# Editing a minibinder against thioredoxin

The target is thioredoxin from Planctomicrobium piriforme.

Target sequence: MPPKWRPSTPPVTTKTMAEILRFNSALFVHFWADWDGNDPVLDRTIQQLMPEFEWRVRFFSCETDNKENWELLQRLNLKTVSSTSVLFLPNRHPRVIFGCQPLGVLSEELKRCLAGQISIESENRKTFSRELNIPLDWLTRPI

Starting binder: SAEQAAVLAGDDPEERYKRAVAKREEVKEAYKEAAANGGSPELLQELHSNISFYTPVMIAYVVSQ

The predicted pose of the binder on its target:
Amino acid sequence: MPPKWRPSTPPVTTKTMAEILRFNSALFVHFWADWDGNDPVLDRTIQQLMPEFEWRVRFFSCETDNKENWELLQRLNLKTVSSTSVLFLPNRHPRVIFGCQPLGVLSEELKRCLAGQISIESENRKTFSRELNIPLDWLTRPI
Amino acid sequence: SAEQAAVLAGDDPEERYKRAVAKREEVKEAYKEAAANGGSPELLQELHSNISFYTPVMIAYVVSQ
Repeated sequence: MPPKWRPSTPPVTTKTMAEILRFNSALFVHFWADWDGNDPVLDRTIQQLMPEFEWRVRFFSCETDNKENWELLQRLNLKTVSSTSVLFLPNRHPRVIFGCQPLGVLSEELKRCLAGQISIESENRKTFSRELNIPLDWLTRPI
Repeated sequence: SAEQAAVLAGDDPEERYKRAVAKREEVKEAYKEAAANGGSPELLQELHSNISFYTPVMIAYVVSQ
């Protein structure tokens, strides 16, 4: 049997995500599925992105067809279940980035979010990036 | 869509879950076939959206158990 592809970044689960978020650092999580041929493309872009940001941002992956991760998916209320990245910043609503965005687009979006500036939600930005509409205490809320 | 509404119909959570699982698998196979056969970006996006529609139904049931 050929080995199944998986992302280059370390995996997270519902439980390990809770522990990682307590470190009060920025997290970039690639949500992927084995049936989505776009996820290997996105992973390659993320690998190119990492050297610029690894000093401040921790990079992980989350398999969305793994039931162990389903509580996390429900808490985030994600509208997409693959080809999707979520940026977690302390005391900020998580931001979802849809699809296989080019390296430059991802790099600029991370720079914008990490700078902490009040960002204008331009029409172009809205096509690929949005705050998740969930409460700030999404991780600890009762299900 | 009428298909999506049919999957969600009725008051039995377990039956809704079973229908969502079956339909999601059908759409996943259609997505893989369309991708392999040069399906349009619009078709691929529609199929991806359908997979994403059924997934929360499945998740809600499993998490509630």

All structures and binding effects here are computed predictions, not measurements.

## Binder helix 3 and target Trp35 and Trp70

The first variant changes binder His48 to Lys, Val62 to Glu and Val63 to Leu, and is predicted to bind about as before. Lys48 trades hydrogen bonds to target Asp36 and Ser82 for a salt bridge with Asp36, and Glu62 pairs with target Lys67. Leu63 keeps target Gln74 but loses Trp70 and Ile143. Gains and losses may cancel, and the starting design remains the parent.

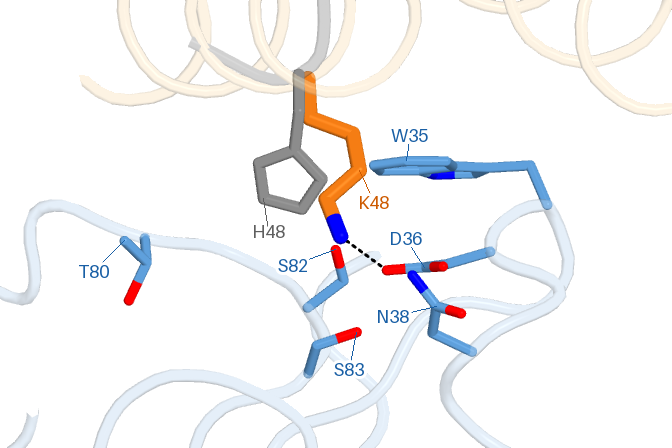
His48 to Lys near target Trp35, Asp36 and Ser82, with the old side chain gray, the new orange and target residues blue. Here and below, any dashes link polar atoms that lie close in one sampled model; only those that persist from model to model count as bonds in the text.

Changing Lys28 to Arg, Val62 to Met and Val63 to Asp is predicted to impair binding severely. No reliable pose emerges. The parent's valines both rest on target Trp70, where the charge of Asp63 may be unwelcome.

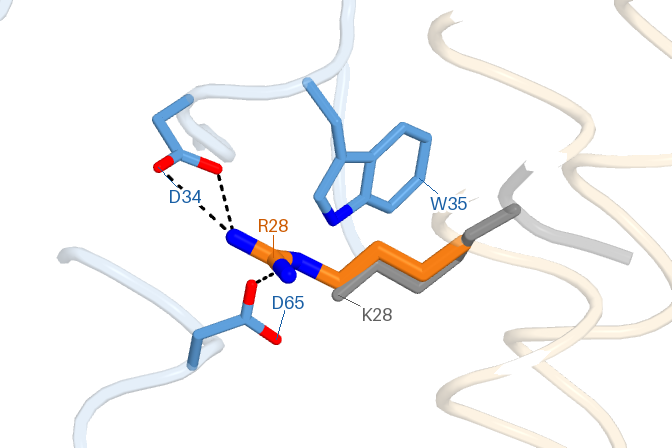
Lys28 to Arg near target Asp34, Trp35 and Asp65.

With Tyr31 to Asn, Ile59 to Trp and Val63 to Tyr, predicted binding weakens sharply, and the binder's placement is uncertain. Asn removes a ring that lay against target Trp35, while the new aromatics could crowd target Trp70.

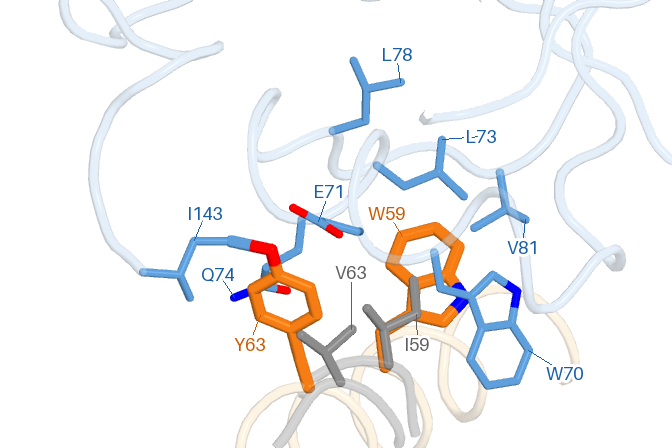
Val63 to Tyr and Ile59 to Trp near target Trp70, Leu73 and Gln74.

## Binder Ile51 and target Trp35

Change Tyr17 to Glu, Ile51 to Val and Ala60 to Leu, and the binder is expected to bind far less readily. Val51 still meets target Trp35, and Leu60, like Ala, only grazes target Gln74. Position 17 loses a faint touch on target Lys67, and binder Val63 leaves target Trp70. These modest shifts hardly explain the drop.

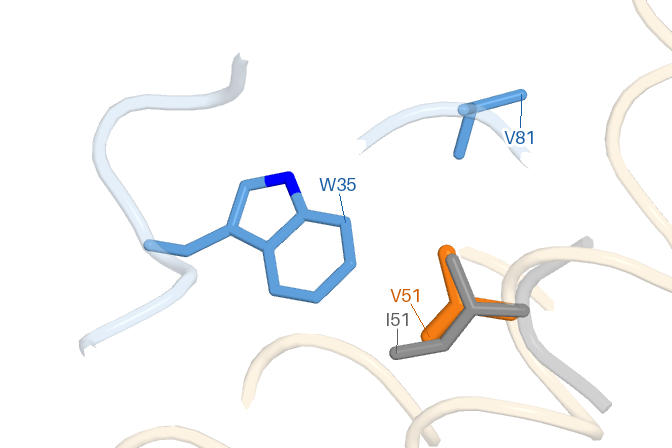
Ile51 to Val near target Trp35 and Val81.

Combining Tyr17 to Trp, Ile51 to Ala and Ala60 to Leu is predicted to harm binding greatly, and the complex cannot be modelled with confidence. Shortening Ile51 may leave a gap against target Trp35, but this variant and the previous one also share Leu60, so the cause stays open.

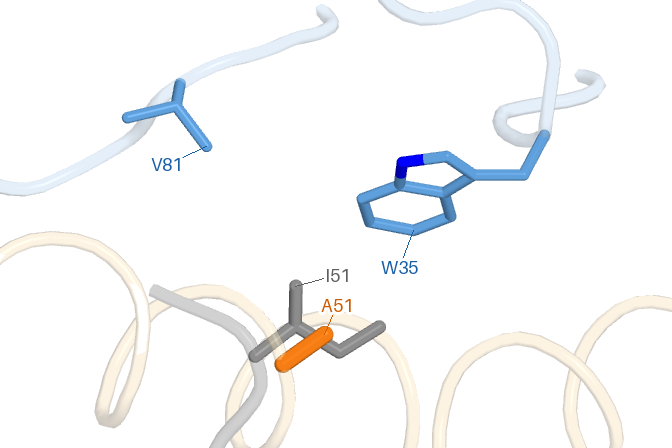
Ile51 to Ala near target Trp35 and Val81.

## The middle of helix 3 and the target loop around Val81

With Arg24 to Phe, Ser52 to Gly and Ile59 to Asn, modelled binding falls steeply, leaving no dependable pose. Phe cannot replace Arg24's salt bridge to target Asp65, Gly tends to destabilize helices, and polar Asn seems ill suited to Ile59's place against target Trp70 and Leu73.

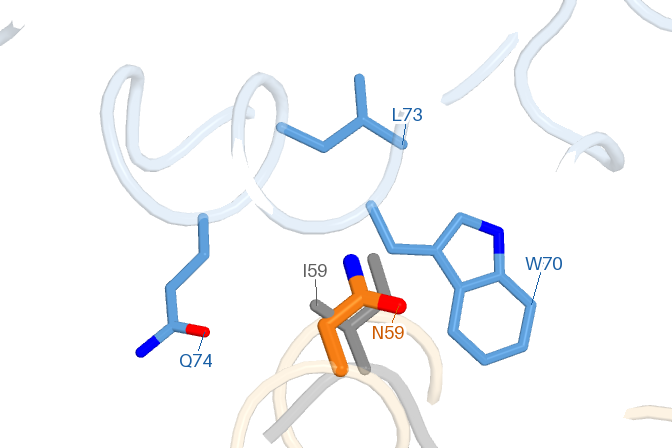
Ile59 to Asn near target Trp70, Leu73 and Gln74.

Change Gly39 to Ala, Ser52 to Asp and Val57 to Pro, and the binder is predicted to bind more readily. Ser52 only brushed the target loop, whereas Asp52 lies against Thr80 and hydrogen-bonds to the backbone of Val81. A short carboxylate is a good acceptor for an exposed backbone NH. Positions 39 and 57 have no lasting target contact before or after, so Asp52 is the likeliest contributor, though it is not tested alone. This variant becomes the parent.

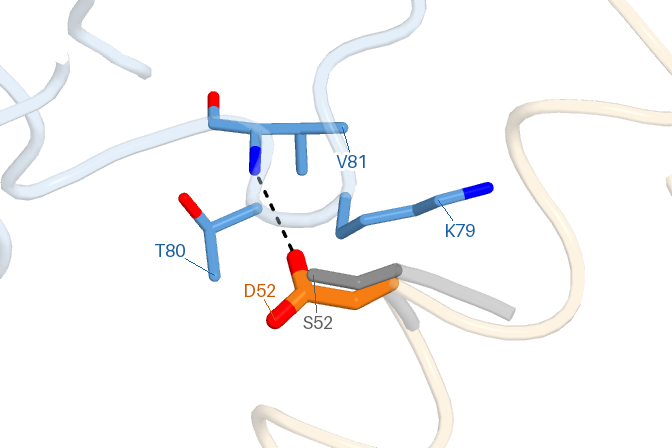
Ser52 to Asp near target Lys79, Thr80 and Val81.

Changing Tyr31 to Phe, Asp52 to Glu and Met58 to Gln is expected to impair binding badly. The pose is unresolved. Glu keeps the charge, but may be too long to hold the target's Val81 backbone. The other edits alter side chains beside target Trp35 and Trp70 and could also matter.

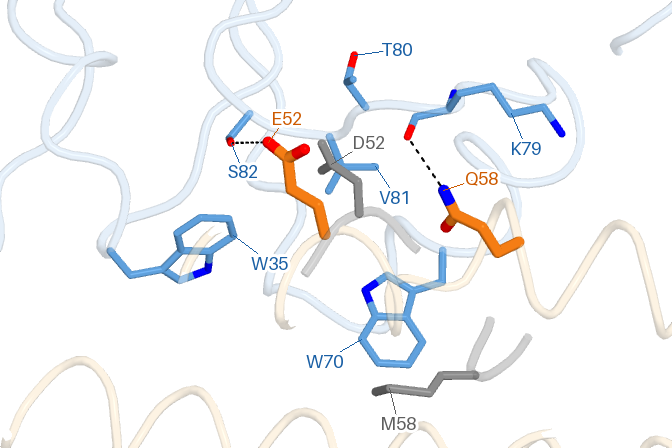
Asp52 to Glu and Met58 to Gln near target Trp70, Thr80 and Val81.

With Lys28 to Glu, Tyr31 to Phe and Asp52 to Ala, predicted binding weakens greatly. Glu28 and Phe31 still touch target Trp35, but Lys28's salt bridge to target Asp65 gives way to a likely repulsion. Ala52 touches target Val81 without the hydrogen bond or the Thr80 contact. Binder His48 also loses its bond to target Asp36, and Ile59 its contact with target Gln74.

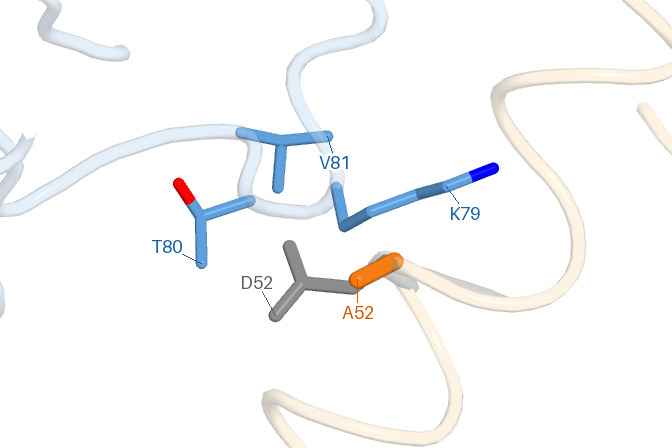
Asp52 to Ala near target Lys79, Thr80 and Val81.

Change His48 to Asn, Ile51 to Phe and Met58 to Phe, and the binder is expected to bind much less readily, with no trustworthy pose. His48 covers target Trp35 while bonding to Asp36 and Ser82, which may be too much to ask of Asn. Phe51 could also crowd that tryptophan.

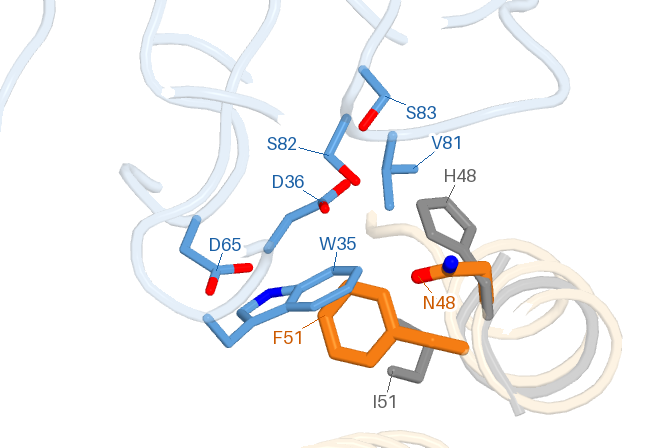
His48 to Asn and Ile51 to Phe, laid onto the parent's pose, near target Trp35, Asp36 and Ser82.

Combining Thr55 to Ser, Pro56 to Leu and Pro57 to Val is predicted to improve binding. Ser55 keeps the contact with target Val81. Pro56 only skimmed target Gln74 and Leu78, while Leu56 settles against Lys79, whose long aliphatic stem suits a hydrophobic partner. Val57 restores the starting residue and makes no stable target contact. Removing the prolines may also steady helix 3. The predicted gain comes although binder Lys28 loses its salt bridge to target Asp65 and Ile59 leaves target Gln74. This is the new parent.

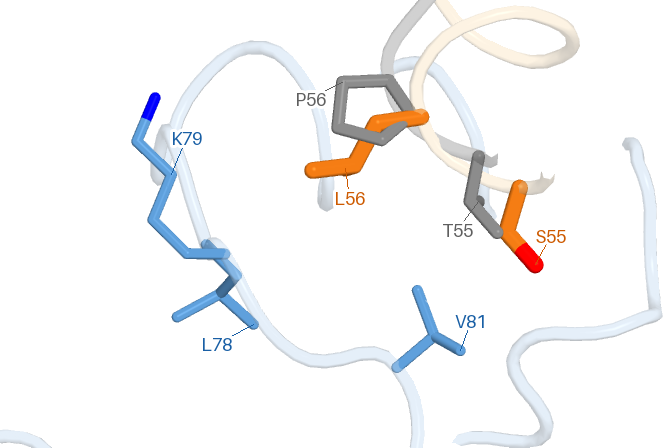
Pro56 to Leu and Thr55 to Ser near target Leu78, Lys79 and Val81.

## Side chains facing target Asp65, Trp70 and Trp35

With Arg24 to Lys, Ile51 to Trp and Val62 to Glu, computed binding drops sharply and no clear pose remains. Glu62 was tolerated in the first variant, so suspicion falls more on Trp51 crowding target Trp35, or on the shorter Lys24 missing target Asp65.

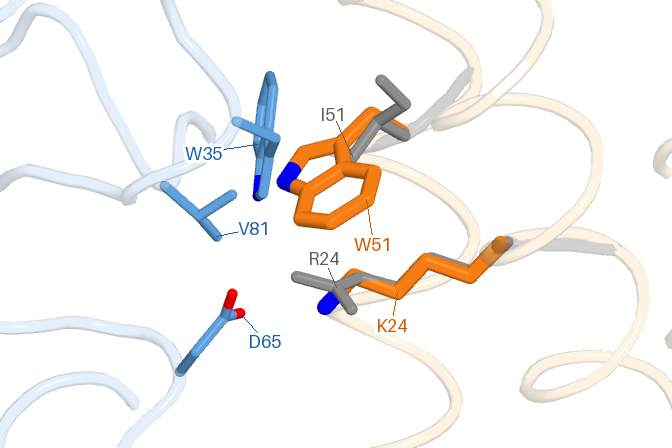
Ile51 to Trp and Arg24 to Lys, laid onto the parent's pose, near target Trp35, Asp65 and Val81.

Change Met58 to Phe, Ile59 to Val and Val62 to Ala, and the binder is predicted to bind less readily. The new side chains still touch target Trp70, and binder Leu56 picks up target Val81, but Val59 no longer reaches target Leu73. The smaller residues plausibly fill this hydrophobic patch less well.

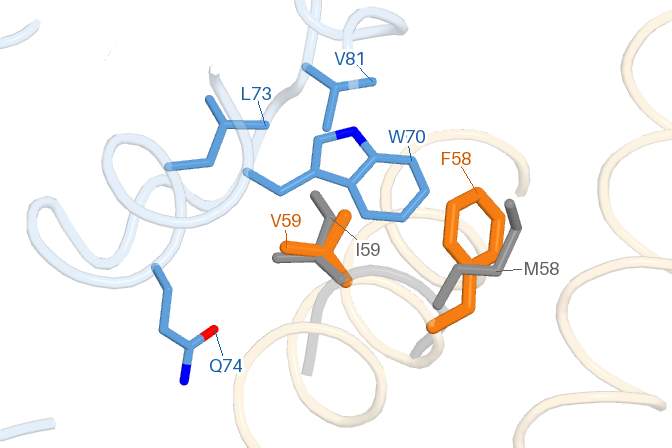
Ile59 to Val and Met58 to Phe near target Trp70 and Leu73.

Changing Tyr31 to Arg, Ser55 to Phe and Leu56 to His is expected to impair binding. Arg31 keeps target Trp35 and adds a salt bridge to Asp36. Phe55 spreads from target Val81 to Thr64, Trp70 and Leu73, and His56 swaps target Lys79 for a hydrogen bond to the Leu78 backbone. However, binder Asp52 releases the target loop and His48 loses its bond to target Asp36, which may outweigh the new contacts.

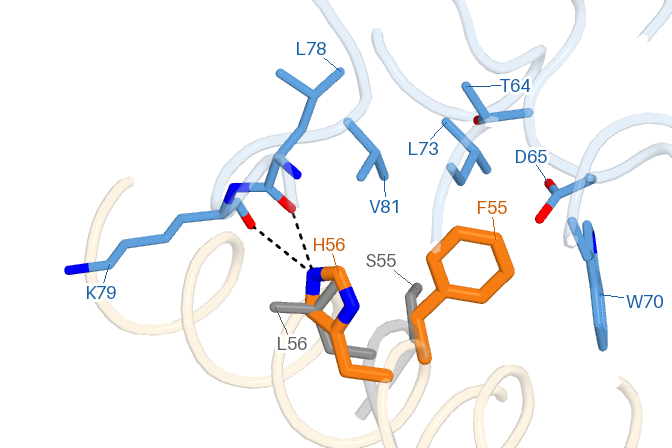
Ser55 to Phe and Leu56 to His near target Trp70, Leu78, Lys79 and Val81.

With Tyr17 to Phe, Lys28 to Phe and Met58 to Phe, predicted binding weakens greatly. Phe28 and Phe58 keep their respective partners, target Trp35 and Trp70, while Phe17 stops grazing target Lys67. Binder Ile59 trades target Leu73 for Gln74, and Leu56 gains target Val81. The contacts leave so large a loss unexplained.

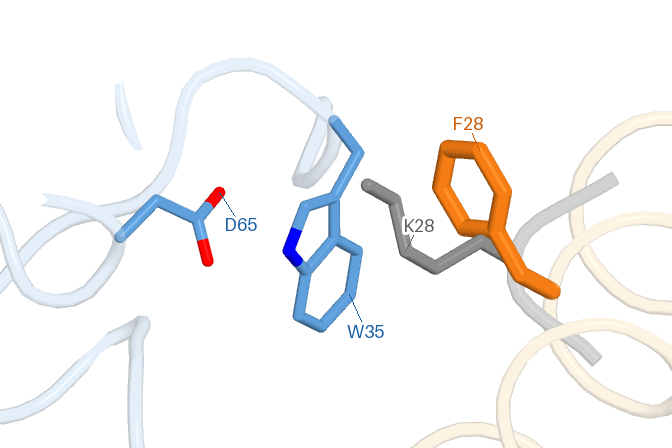
Lys28 to Phe near target Trp35 and Asp65.

Change Arg24 to Gln, Tyr31 to Ala and Ser55 to Tyr, and the binder is expected to bind far less readily. Tyr55 gains hydrogen bonds to target Trp35 and Asp65, and binder Tyr17 gains one to target Lys67. But Gln24 loses the Asp65 salt bridge, Ala31 loses Trp35, and binder His48 stops bonding to target Asp36 and Ser82. As with Phe55, the large ring may be displacing established contacts.

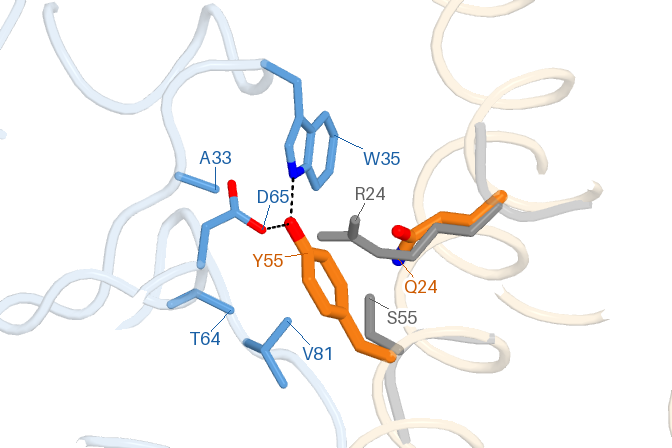
Ser55 to Tyr and Arg24 to Gln near target Trp35, Asp65 and Val81.

Combining Arg24 to Leu, Lys28 to Trp and Met58 to Gln is predicted to damage binding severely, and the model finds no convincing pose. Positions 24 and 28 lose their positive charge near target Asp65, and Gln58 offers target Trp70 a more polar partner.

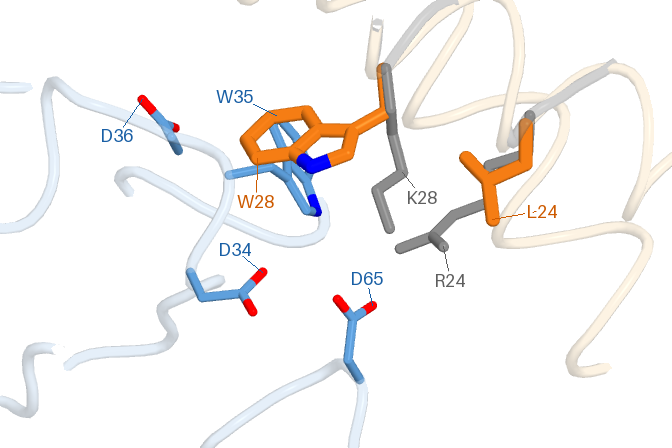
Lys28 to Trp and Arg24 to Leu, laid onto the parent's pose, near target Trp35, Asp36 and Asp65.

## What the target wants

The best design carries Gly39 to Ala, Ser52 to Asp, Thr55 to Ser and Pro56 to Leu. It has a confidently modelled interface and is predicted to bind far better than the start.

Final binder: SAEQAAVLAGDDPEERYKRAVAKREEVKEAYKEAAANGASPELLQELHSNIDFYSLVMIAYVVSQ

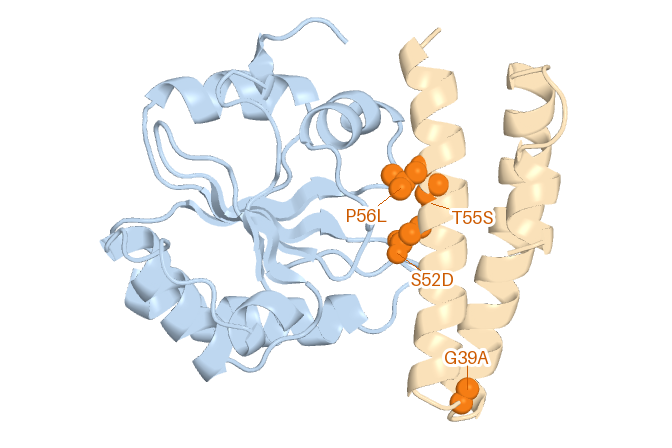
The final complex, with the target pale blue, the binder pale orange and side chains that differ from the start as orange spheres.

Every variant combines edits, so preferences at single positions are inferences. The predictions favor surrounding target Trp35 with binder Lys28, Tyr31, Lys32, His48 and Ile51, with His48 also hydrogen-bonding to target Asp36 and Ser82. Target Asp65 appears to want Arg at binder position 24.

Along the target's Lys79 to Val81 loop, they favor a short acceptor at binder position 52, a small residue at 55 and Leu at 56. Around target Trp70, they favor medium-sized hydrophobic side chains: binder Met58, Ile59, Val62 and Val63, with Ile59 reaching target Leu73.

The predictions argue against resizing binder Ile51, replacing Arg24, placing an acid near target Asp65, or putting aromatic rings at binder positions 55 and 58. They favor new contacts that leave the His48 and Asp52 hydrogen bonds intact.